The target, subunit IIB of a PTS sugar transporter from Zobellella: MNHHSVVTELLAALGGADNLARLSHCATRLRVDLHDETRFDKERIERLAPVVAVIEGSVLGQHKAYQLVVGPDNSQALYQALVEAGRLEQGKERGRLKGLTRRLFGNRD

The starting binder, a nanobody: QLQLVESGGGLVQAGGSMRLSCAASRNIANDHMGWHRQAPGKQRELVAKIIFRGTVYADSVKGRFTISRDNTKNTVYLQMNSLKVEDTAVYYCAAFSFGETSLYWGQGTQVTVSS

The predicted pose of the binder on its target:
């Protein structure tokens, strides 16, 4: 699978790296918590090849949670690729990293 | 619990056609349904899926394969036309149940395309 092109499109459809408040995964799912849910493009994400389904979660504080069902073959690989893409995007923006997004992408604080 | 049983696989010559069926043990009208395939030495990949707002196809099969669903028979089909040797794989039916938040797989059916 070409993870680079899928992850680039996925990150854009999530509203970019600065929109990710939390990112985690399990055996079959990616969990994303977003700062601004209006930047979540569900239809674009559902059309990505590895995405089986999108489950809308509850609001946790000021963040909206979603689960992306991607199956056991894709979960860890997409998670790692998304973390790396987020680090690169945050690096290009330069300057101070923001809150949980900074933590999620392995930056100092 | 959802059971999925694929049928219709077998041997076919390149350029030929084949239709796969996936019988579900319950109503699937509200599920995301799909076909995936796994060729030897490769990861399982999406072939086609039915979501609430339409269908999605892998680029490698667009224009050649058609996914459809008959809800009165609880069956999903994959019509495969203009088959290529590269389509040789085990084909798996998949269903995502929103009520159970669970992904179900069939046991697979072999499709072999000979040149």
């Amino acid at each position: 699978m070409n993870h680079h092109s899928v992850v680039t499109e996925l990150l854009a459809a999530l509203g970019g790296a600065d929109n990710l408040a939390r990112l985690s995964h399990c055996a079959t799912r990616l969990r994303v918590d977003l700062h601004d849910e209006t930047r979540f493009d569900k239809e674009r994400i559902e059309r990505l090849a590895p995405v089986v389904a999108v489950i809308e979660g509850s609001v946790l504080g000021q963040h909206k949670a979603y689960q992306l069902v991607v199956g056991p073959d894709n979960s860890q690989a997409l998670y790692q690729a998304l973390v790396e893409a987020g680090r690169l995007e945050q690096g290009k923006e330069r300057g101070r990293l923001k809150g949980l997004t900074r933590r999620l992408f392995g930056n100092r604080d | 619990q959802l059971q999925l049983v694929e049928s219709g696989g077998g041997l076919v010559q390149a350029g030929g056609s084949m239709r796969l069926s996936c019988a579900a043990s319950r109503n699937i009208a509200n599920d995301h349904m799909g076909w995936h395939r796994q060729a030897p030495g490769k990861q399982r990949e999406l072939v086609a899926k039915i979501i609430f707002r339409g269908t999605v196809y892998a680029d490698s099969v667009k224009g050649r394969f058609t996914i459809s669903r008959d809800n009165t028979k609880n069956t999903v089909y994959l019509q495969m036309n203009s088959l290529k040797v590269e389509d040789t794989a085990v084909y798996y039916c998949a269903a995502f149940s929103f009520g159970e938040t669970s992904l179900y797989w069939g046991q697979g059916t072999q499709v072999t395309v000979s040149s």

The site centres on the target stretch from Glu43 to Ile55. A helix presents Glu43, Glu46 and Arg47, a loop runs through Leu48, Ala49 and Val51, and a strand carries Val52, Ala53 and Ile55, with Val69 and Arg29 nearby. The nanobody meets the helix and loop mainly with CDR2, and the strand residues with CDR1 and CDR3. Numbering is sequential along each chain, with no antibody scheme. All structures and binding outcomes here are computed predictions, not measurements.

If we introduce valine in place of the binder's Met33, we see tighter predicted binding. Neither side chain at this CDR1 position keeps a contact with the target, but elsewhere binder Lys49 now rests against target Arg47, and binder Leu103 against target Val52. The effect is presumably indirect, perhaps a smaller residue letting its neighbours settle differently. This mutant becomes the working design.

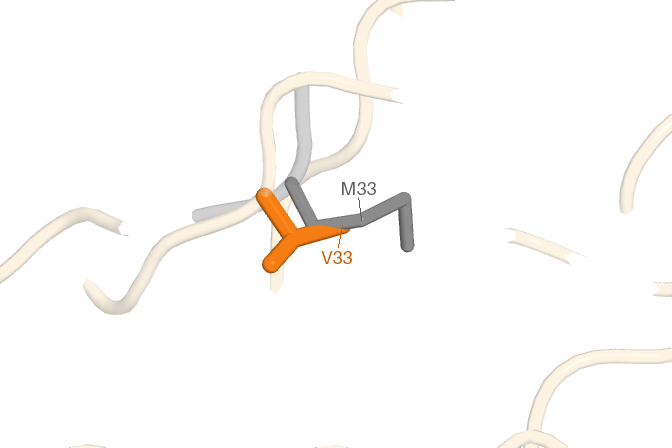
Valine (orange) in place of Met33 (gray), with no target residue, blue in other close-ups, near enough to draw. The close-ups each come from a single predicted structure, whose polar contacts are dashed; the text follows the consensus of the predictions, so the two can differ.

Predicted binding with tyrosine in place of Phe98 worsens sharply. The CDR3 phenylalanine lies against target Ala53, whereas the mutant cannot be placed on the target with confidence. Tyrosine adds only a hydroxyl, which may lack room or a hydrogen-bond partner on this nonpolar surface. Phe98 stays.

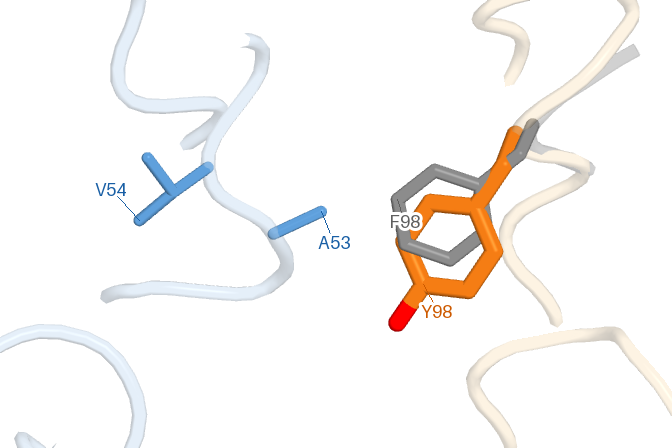
Tyrosine in place of Phe98, laid onto the earlier pose beside target Ala53 and Val54.

Modelled binding of the target after putting isoleucine in place of Thr101 deteriorates greatly. This CDR3 threonine makes a backbone hydrogen bond to target Arg29 and touches target Ile55; with isoleucine, no reliable complex emerges. A likely reading is that a wholly nonpolar side chain sits poorly beside the charged arginine. We keep threonine.

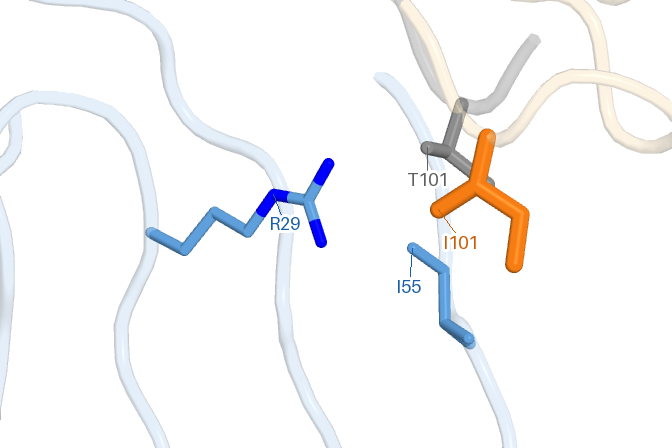
Isoleucine in place of Thr101, with target Arg29 and Ile55.

If we introduce phenylalanine in place of Lys49, we see far looser predicted binding. From CDR2, the lysine hydrogen-bonds to the backbone of target Glu46, Leu48 and Val51 and leans on Arg47. An ammonium group suits the carbonyl oxygens left exposed where a helix ends. A phenyl ring has nothing to donate to them, which may be why the mutant finds no definite position. Lys49 stays.

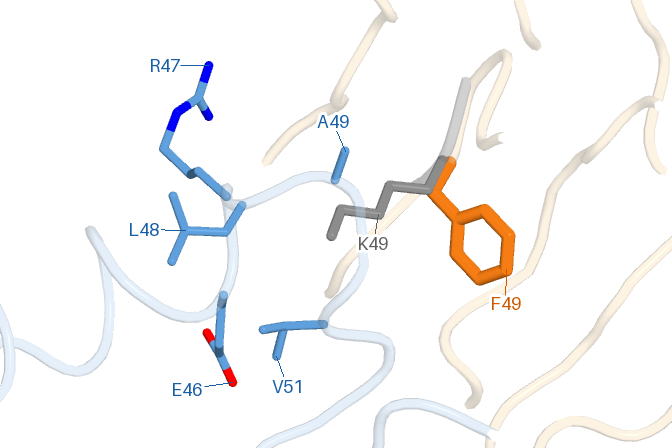
Phenylalanine in place of Lys49, laid onto the earlier pose near target Glu46, Leu48 and Val51.

Computed binding with methionine in place of Phe96 falls steeply. This CDR3 ring covers the hydrophobic patch formed by target Val52, Ala53, Ile55 and Val69, and without it the binder's placement is uncertain. Methionine is hydrophobic too, but a thin, flexible chain probably cannot stand in for a broad, rigid face. The change is dropped.

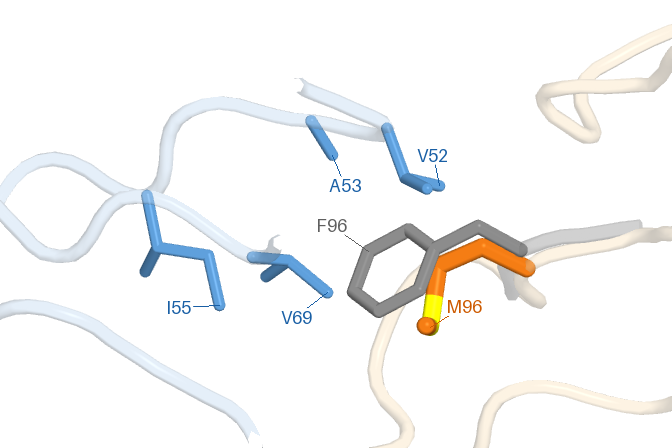
Methionine in place of Phe96, laid onto the earlier pose at target Val52, Ala53, Ile55 and Val69.

Predicted binding of the target after putting asparagine in place of Thr101 improves. The backbone hydrogen bond to target Arg29 survives, and the amide adds its own hydrogen bond to that arginine. Threonine's contact with target Ile55 goes, but binder Phe98 now reaches that residue. The loop seems to divide the work better, with a polar group on the arginine and a ring on the isoleucine. Asn101 joins Val33 in the working design.

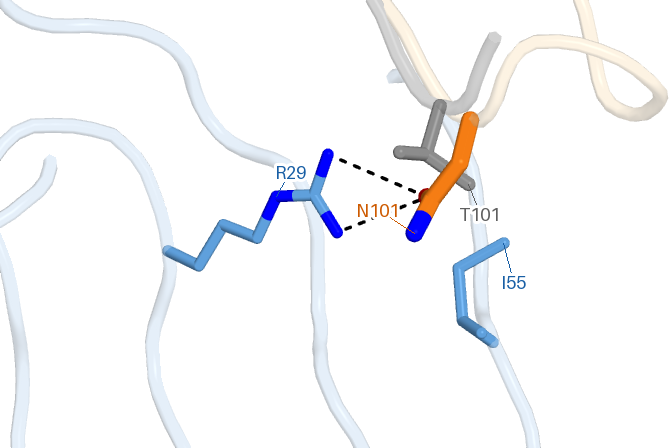
Asparagine in place of Thr101, with target Arg29 and Ile55.

If we introduce threonine in place of Ile51, we see much weaker modelled binding. In the working design this CDR2 isoleucine lies across target Glu46 and Arg47. Threonine only grazes Glu46, and binder Thr55 loses its backbone hydrogen bond to Arg47. Charged residues have aliphatic stems, and the larger, nonpolar isoleucine probably uses these to seat CDR2 against the helix. Ile51 is retained.

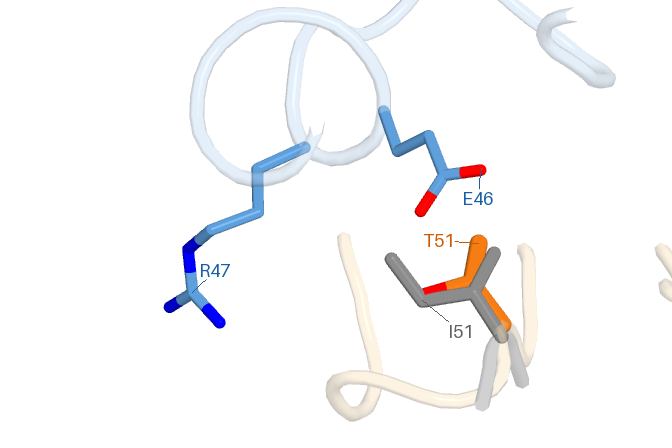
Threonine in place of Ile51, with target Glu46 and Arg47.

Predicted binding with leucine in place of Lys49 worsens severely, and the mutant has no dependable docking position. Leucine can mimic part of lysine's hydrocarbon stem but cannot hydrogen-bond to the backbone of target Glu46, Leu48 and Val51. This points to the charged tip as the part that matters, and the lysine remains.

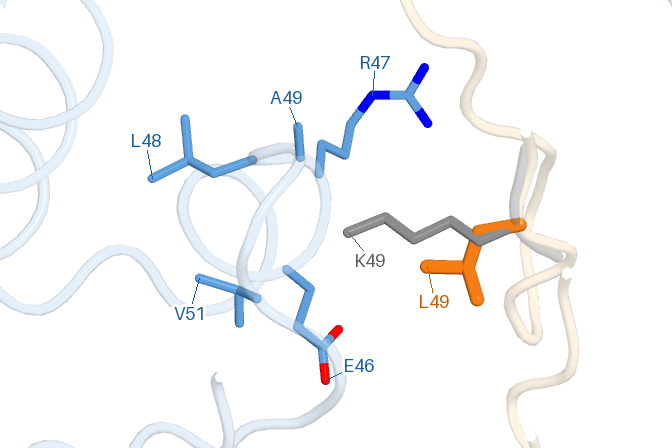
Leucine in place of Lys49, laid onto the earlier pose near target Glu46, Leu48 and Val51.

Computed binding of the target after putting serine in place of Phe52 improves. The CDR2 phenylalanine has no lasting contact with the target, and serine merely brushes target Glu46, so the contacts do not explain the gain. Possibly a small polar residue suits the edge of a charged helix better than an unpartnered ring. Ser52 is carried forward with Val33 and Asn101.

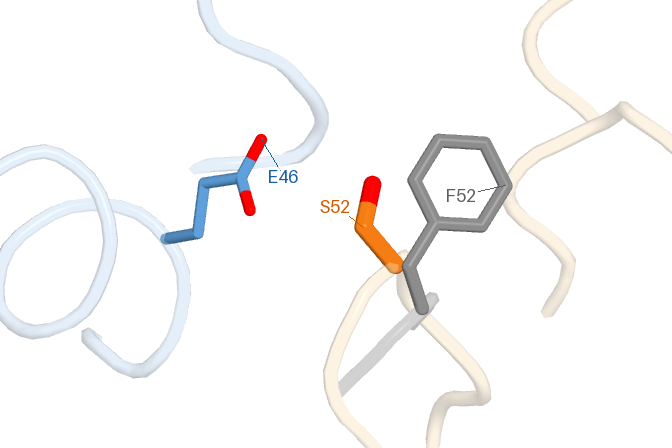
Serine in place of Phe52, with target Glu46.

If we introduce leucine in place of Phe96, we see far looser predicted binding. The ring's packing over target Val52, Ala53, Ile55 and Val69 gives way to a poorly defined complex. As with methionine, hydrophobicity alone appears insufficient, and leucine may be too short to span the patch. We keep phenylalanine.

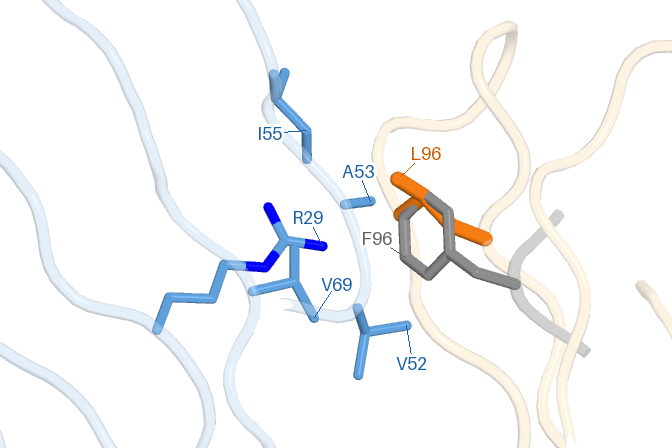
Leucine in place of Phe96, with target Val52, Ala53, Ile55 and Val69.

Modelled binding with aspartate in place of Asn101 holds about level. The backbone hydrogen bond to target Arg29 persists, while the side-chain hydrogen bond becomes a salt bridge. The added attraction may be offset by the cost of stripping water from a carboxylate. Either short polar residue seems to suit the arginine, and the working design keeps asparagine.

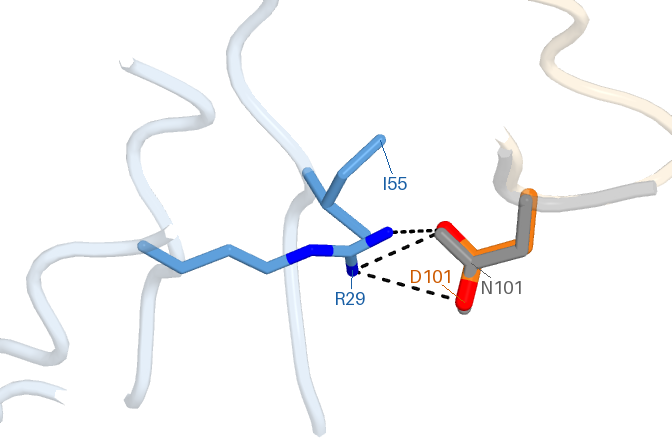
Aspartate in place of Asn101, with target Arg29 and Ile55.

Predicted binding of the target after putting tyrosine in place of His32 deteriorates sharply. The CDR1 histidine hydrogen-bonds to the backbone of target Val52 and sits against Ala53. Tyrosine still touches Ala53, and it both packs against and hydrogen-bonds to target Glu46, but the bond to Val52 is gone. The longer side chain apparently overshoots the strand, and its new contacts do not compensate. His32 stays.

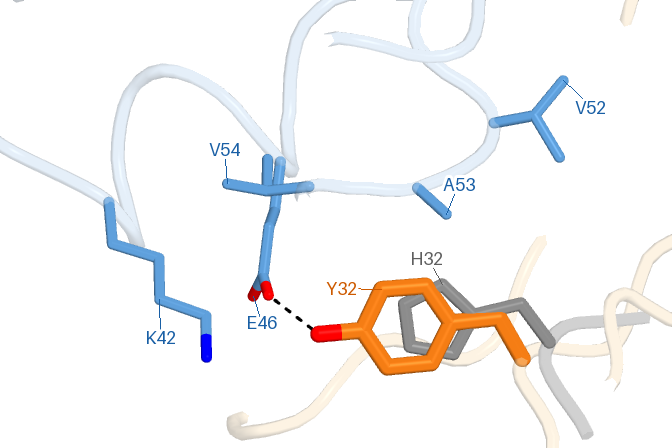
Tyrosine in place of His32, with target Glu46, Val52 and Ala53.

If we introduce lysine in place of Arg53, we see essentially steady predicted binding. Either CDR2 side chain lies against target Glu43 and forms a salt bridge with it, suggesting that a positive charge on a long arm is enough here. With nothing gained, arginine remains.

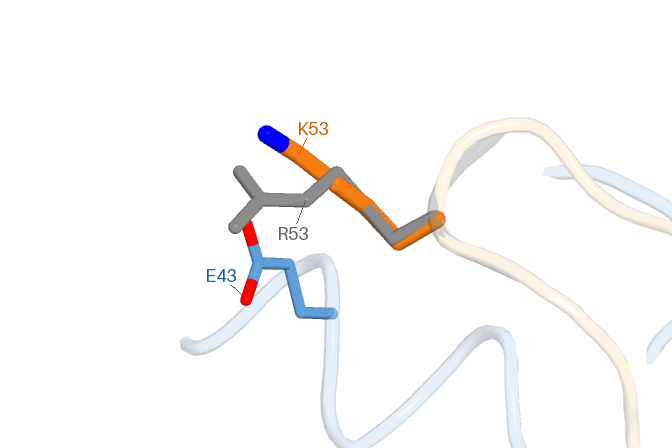
Lysine in place of Arg53, with target Glu43.

Computed binding with phenylalanine in place of Lys49, now in a binder carrying Ser52 and Asn101, again worsens greatly. The ring cannot reproduce lysine's hydrogen bonds to the backbone of target Glu46, Leu48 and Val51, and no convincing arrangement is found. The gains elsewhere do not seem to make those bonds dispensable, and the mutant is set aside.

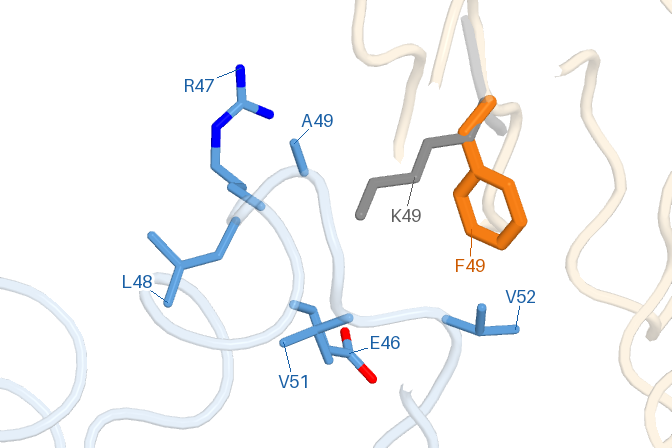
Phenylalanine in place of Lys49, laid onto the earlier pose near target Glu46, Leu48, Val51 and Val52.

Modelled binding of the target after putting arginine in place of Phe96 deteriorates severely, leaving the binder's orientation unresolved. Arginine has length and a flat end, but it would bring a charge onto target Val52, Ala53, Ile55 and Val69, where the ring normally lies. Burying that charge near the target's own Arg29 is probably costly. Phe96 is retained.

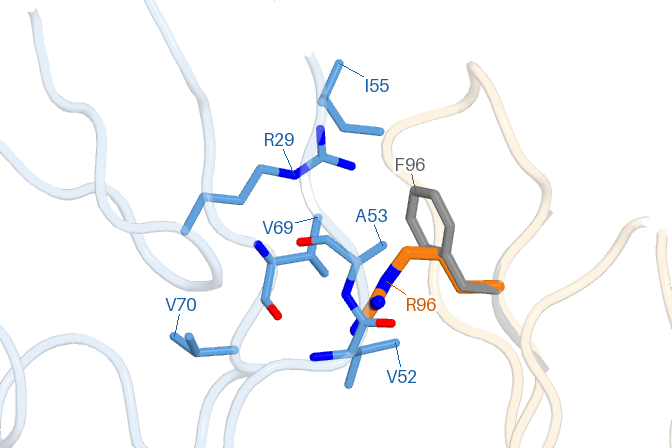
Arginine in place of Phe96, laid onto the earlier pose near target Arg29, Val52, Ile55 and Val69.

If we introduce isoleucine in place of Lys49, we see much looser predicted binding, with no trustworthy model of the complex. Like leucine and phenylalanine, isoleucine offers no side-chain donor to the backbone of target Glu46, Leu48 and Val51. Since these different shapes fare alike, the missing ammonium group is the likeliest cause. The working design is unchanged.

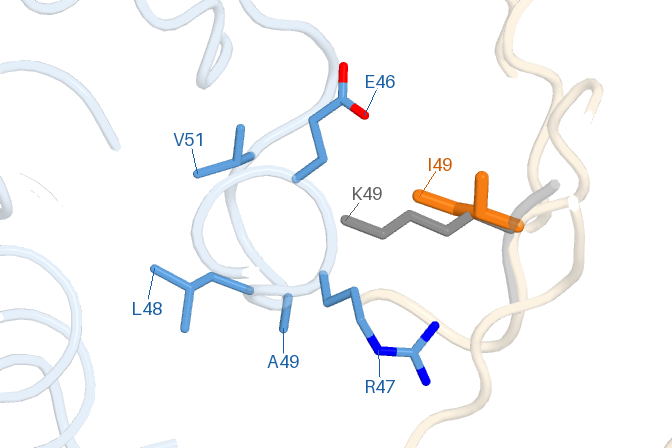
Isoleucine in place of Lys49, laid onto the earlier pose near target Glu46, Leu48 and Val51.

Computed binding with isoleucine in place of Phe96 drops steeply, and the mutant has no clear seat on the target. Isoleucine branches close to the backbone and probably cannot reach across target Val52, Ala53, Ile55 and Val69 as the ring does. Together with methionine and leucine, it argues that size and flatness matter here. Phenylalanine stays.

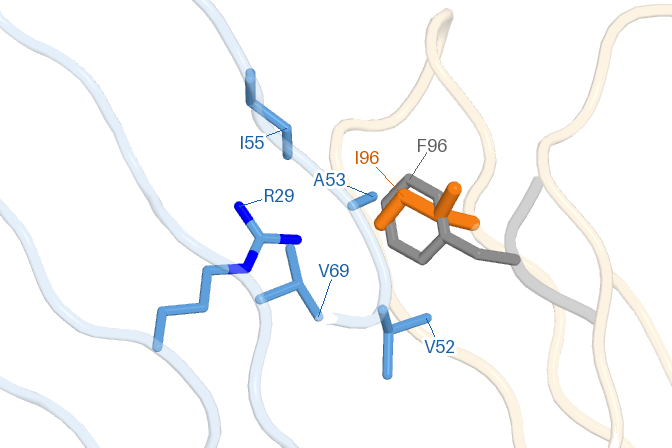
Isoleucine in place of Phe96, with target Val52, Ala53, Ile55 and Val69.

Modelled binding of the target after putting tyrosine in place of Val56 deteriorates greatly. Both side chains at this CDR2 position rest on target Arg47, but with tyrosine present binder Ile51 loses its own contact with that arginine. The bulky ring may push Arg47 or the binder's loop out of position. Val56 stays.

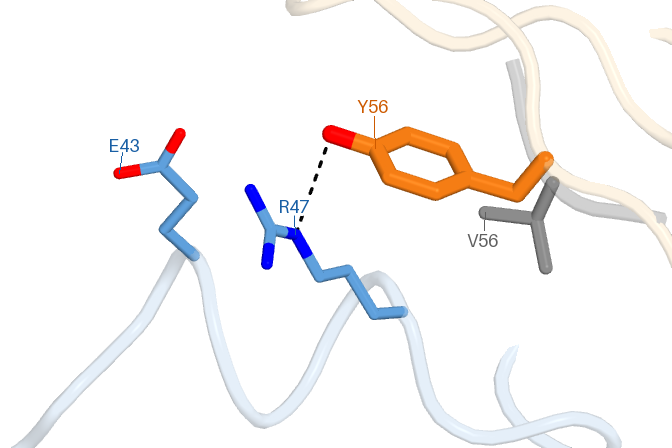
Tyrosine in place of Val56, with target Glu43 and Arg47.

If we introduce threonine in place of Ile51, this time next to binder Ser52, we again see far weaker predicted binding. Packing against target Glu46 and Arg47 shrinks to a glancing touch on Glu46, and binder Leu103 comes away from target Val52. The secondary loss differs from before, but both cases suggest that Ile51 steadies the interface beyond its own contacts. We keep isoleucine.

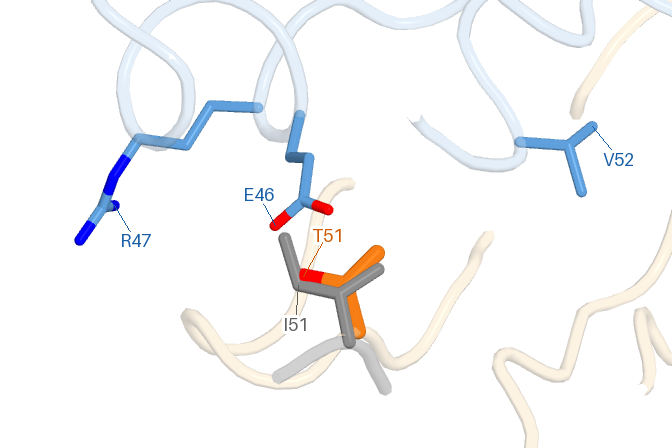
Threonine in place of Ile51, with target Glu46, Arg47 and Val52.

The best design overall has valine in place of Met33, serine in place of Phe52 and asparagine in place of Thr101. It is predicted to bind far better than the start, with a confidently modelled interface.

Its sequence: QLQLVESGGGLVQAGGSMRLSCAASRNIANDHVGWHRQAPGKQRELVAKIISRGTVYADSVKGRFTISRDNTKNTVYLQMNSLKVEDTAVYYCAAFSFGENSLYWGQGTQVTVSS

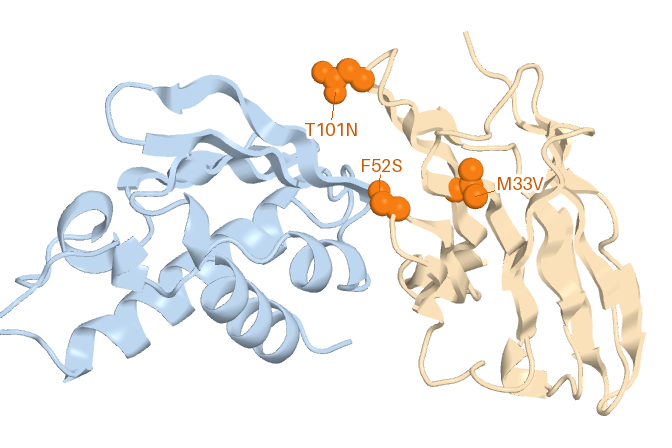
The final complex, with the target pale blue, the binder pale orange, and the side chains of Val33, Ser52 and Asn101 as orange spheres.

The predictions favor a binder anchored by Lys49, donating hydrogen bonds to the target backbone where the helix ends, and by Phe96, laid over the hydrophobic patch. Around these, they favor binder His32 at the backbone of target Val52, Phe98 on target Ala53 and Ile55, and aliphatic Ile51 and Val56 against the helix. Target Arg29 is best met by asparagine or aspartate at binder position 101, and target Glu43 accepts arginine or lysine at position 53. At binder positions 33 and 52, which hardly meet the target, the smaller valine and serine are preferred. What to avoid, by these predictions, is a nonpolar residue at 49, isoleucine at 101, an aliphatic or charged substitute for the ring at 96, threonine at 51, and tyrosine at 32, 56 or 98.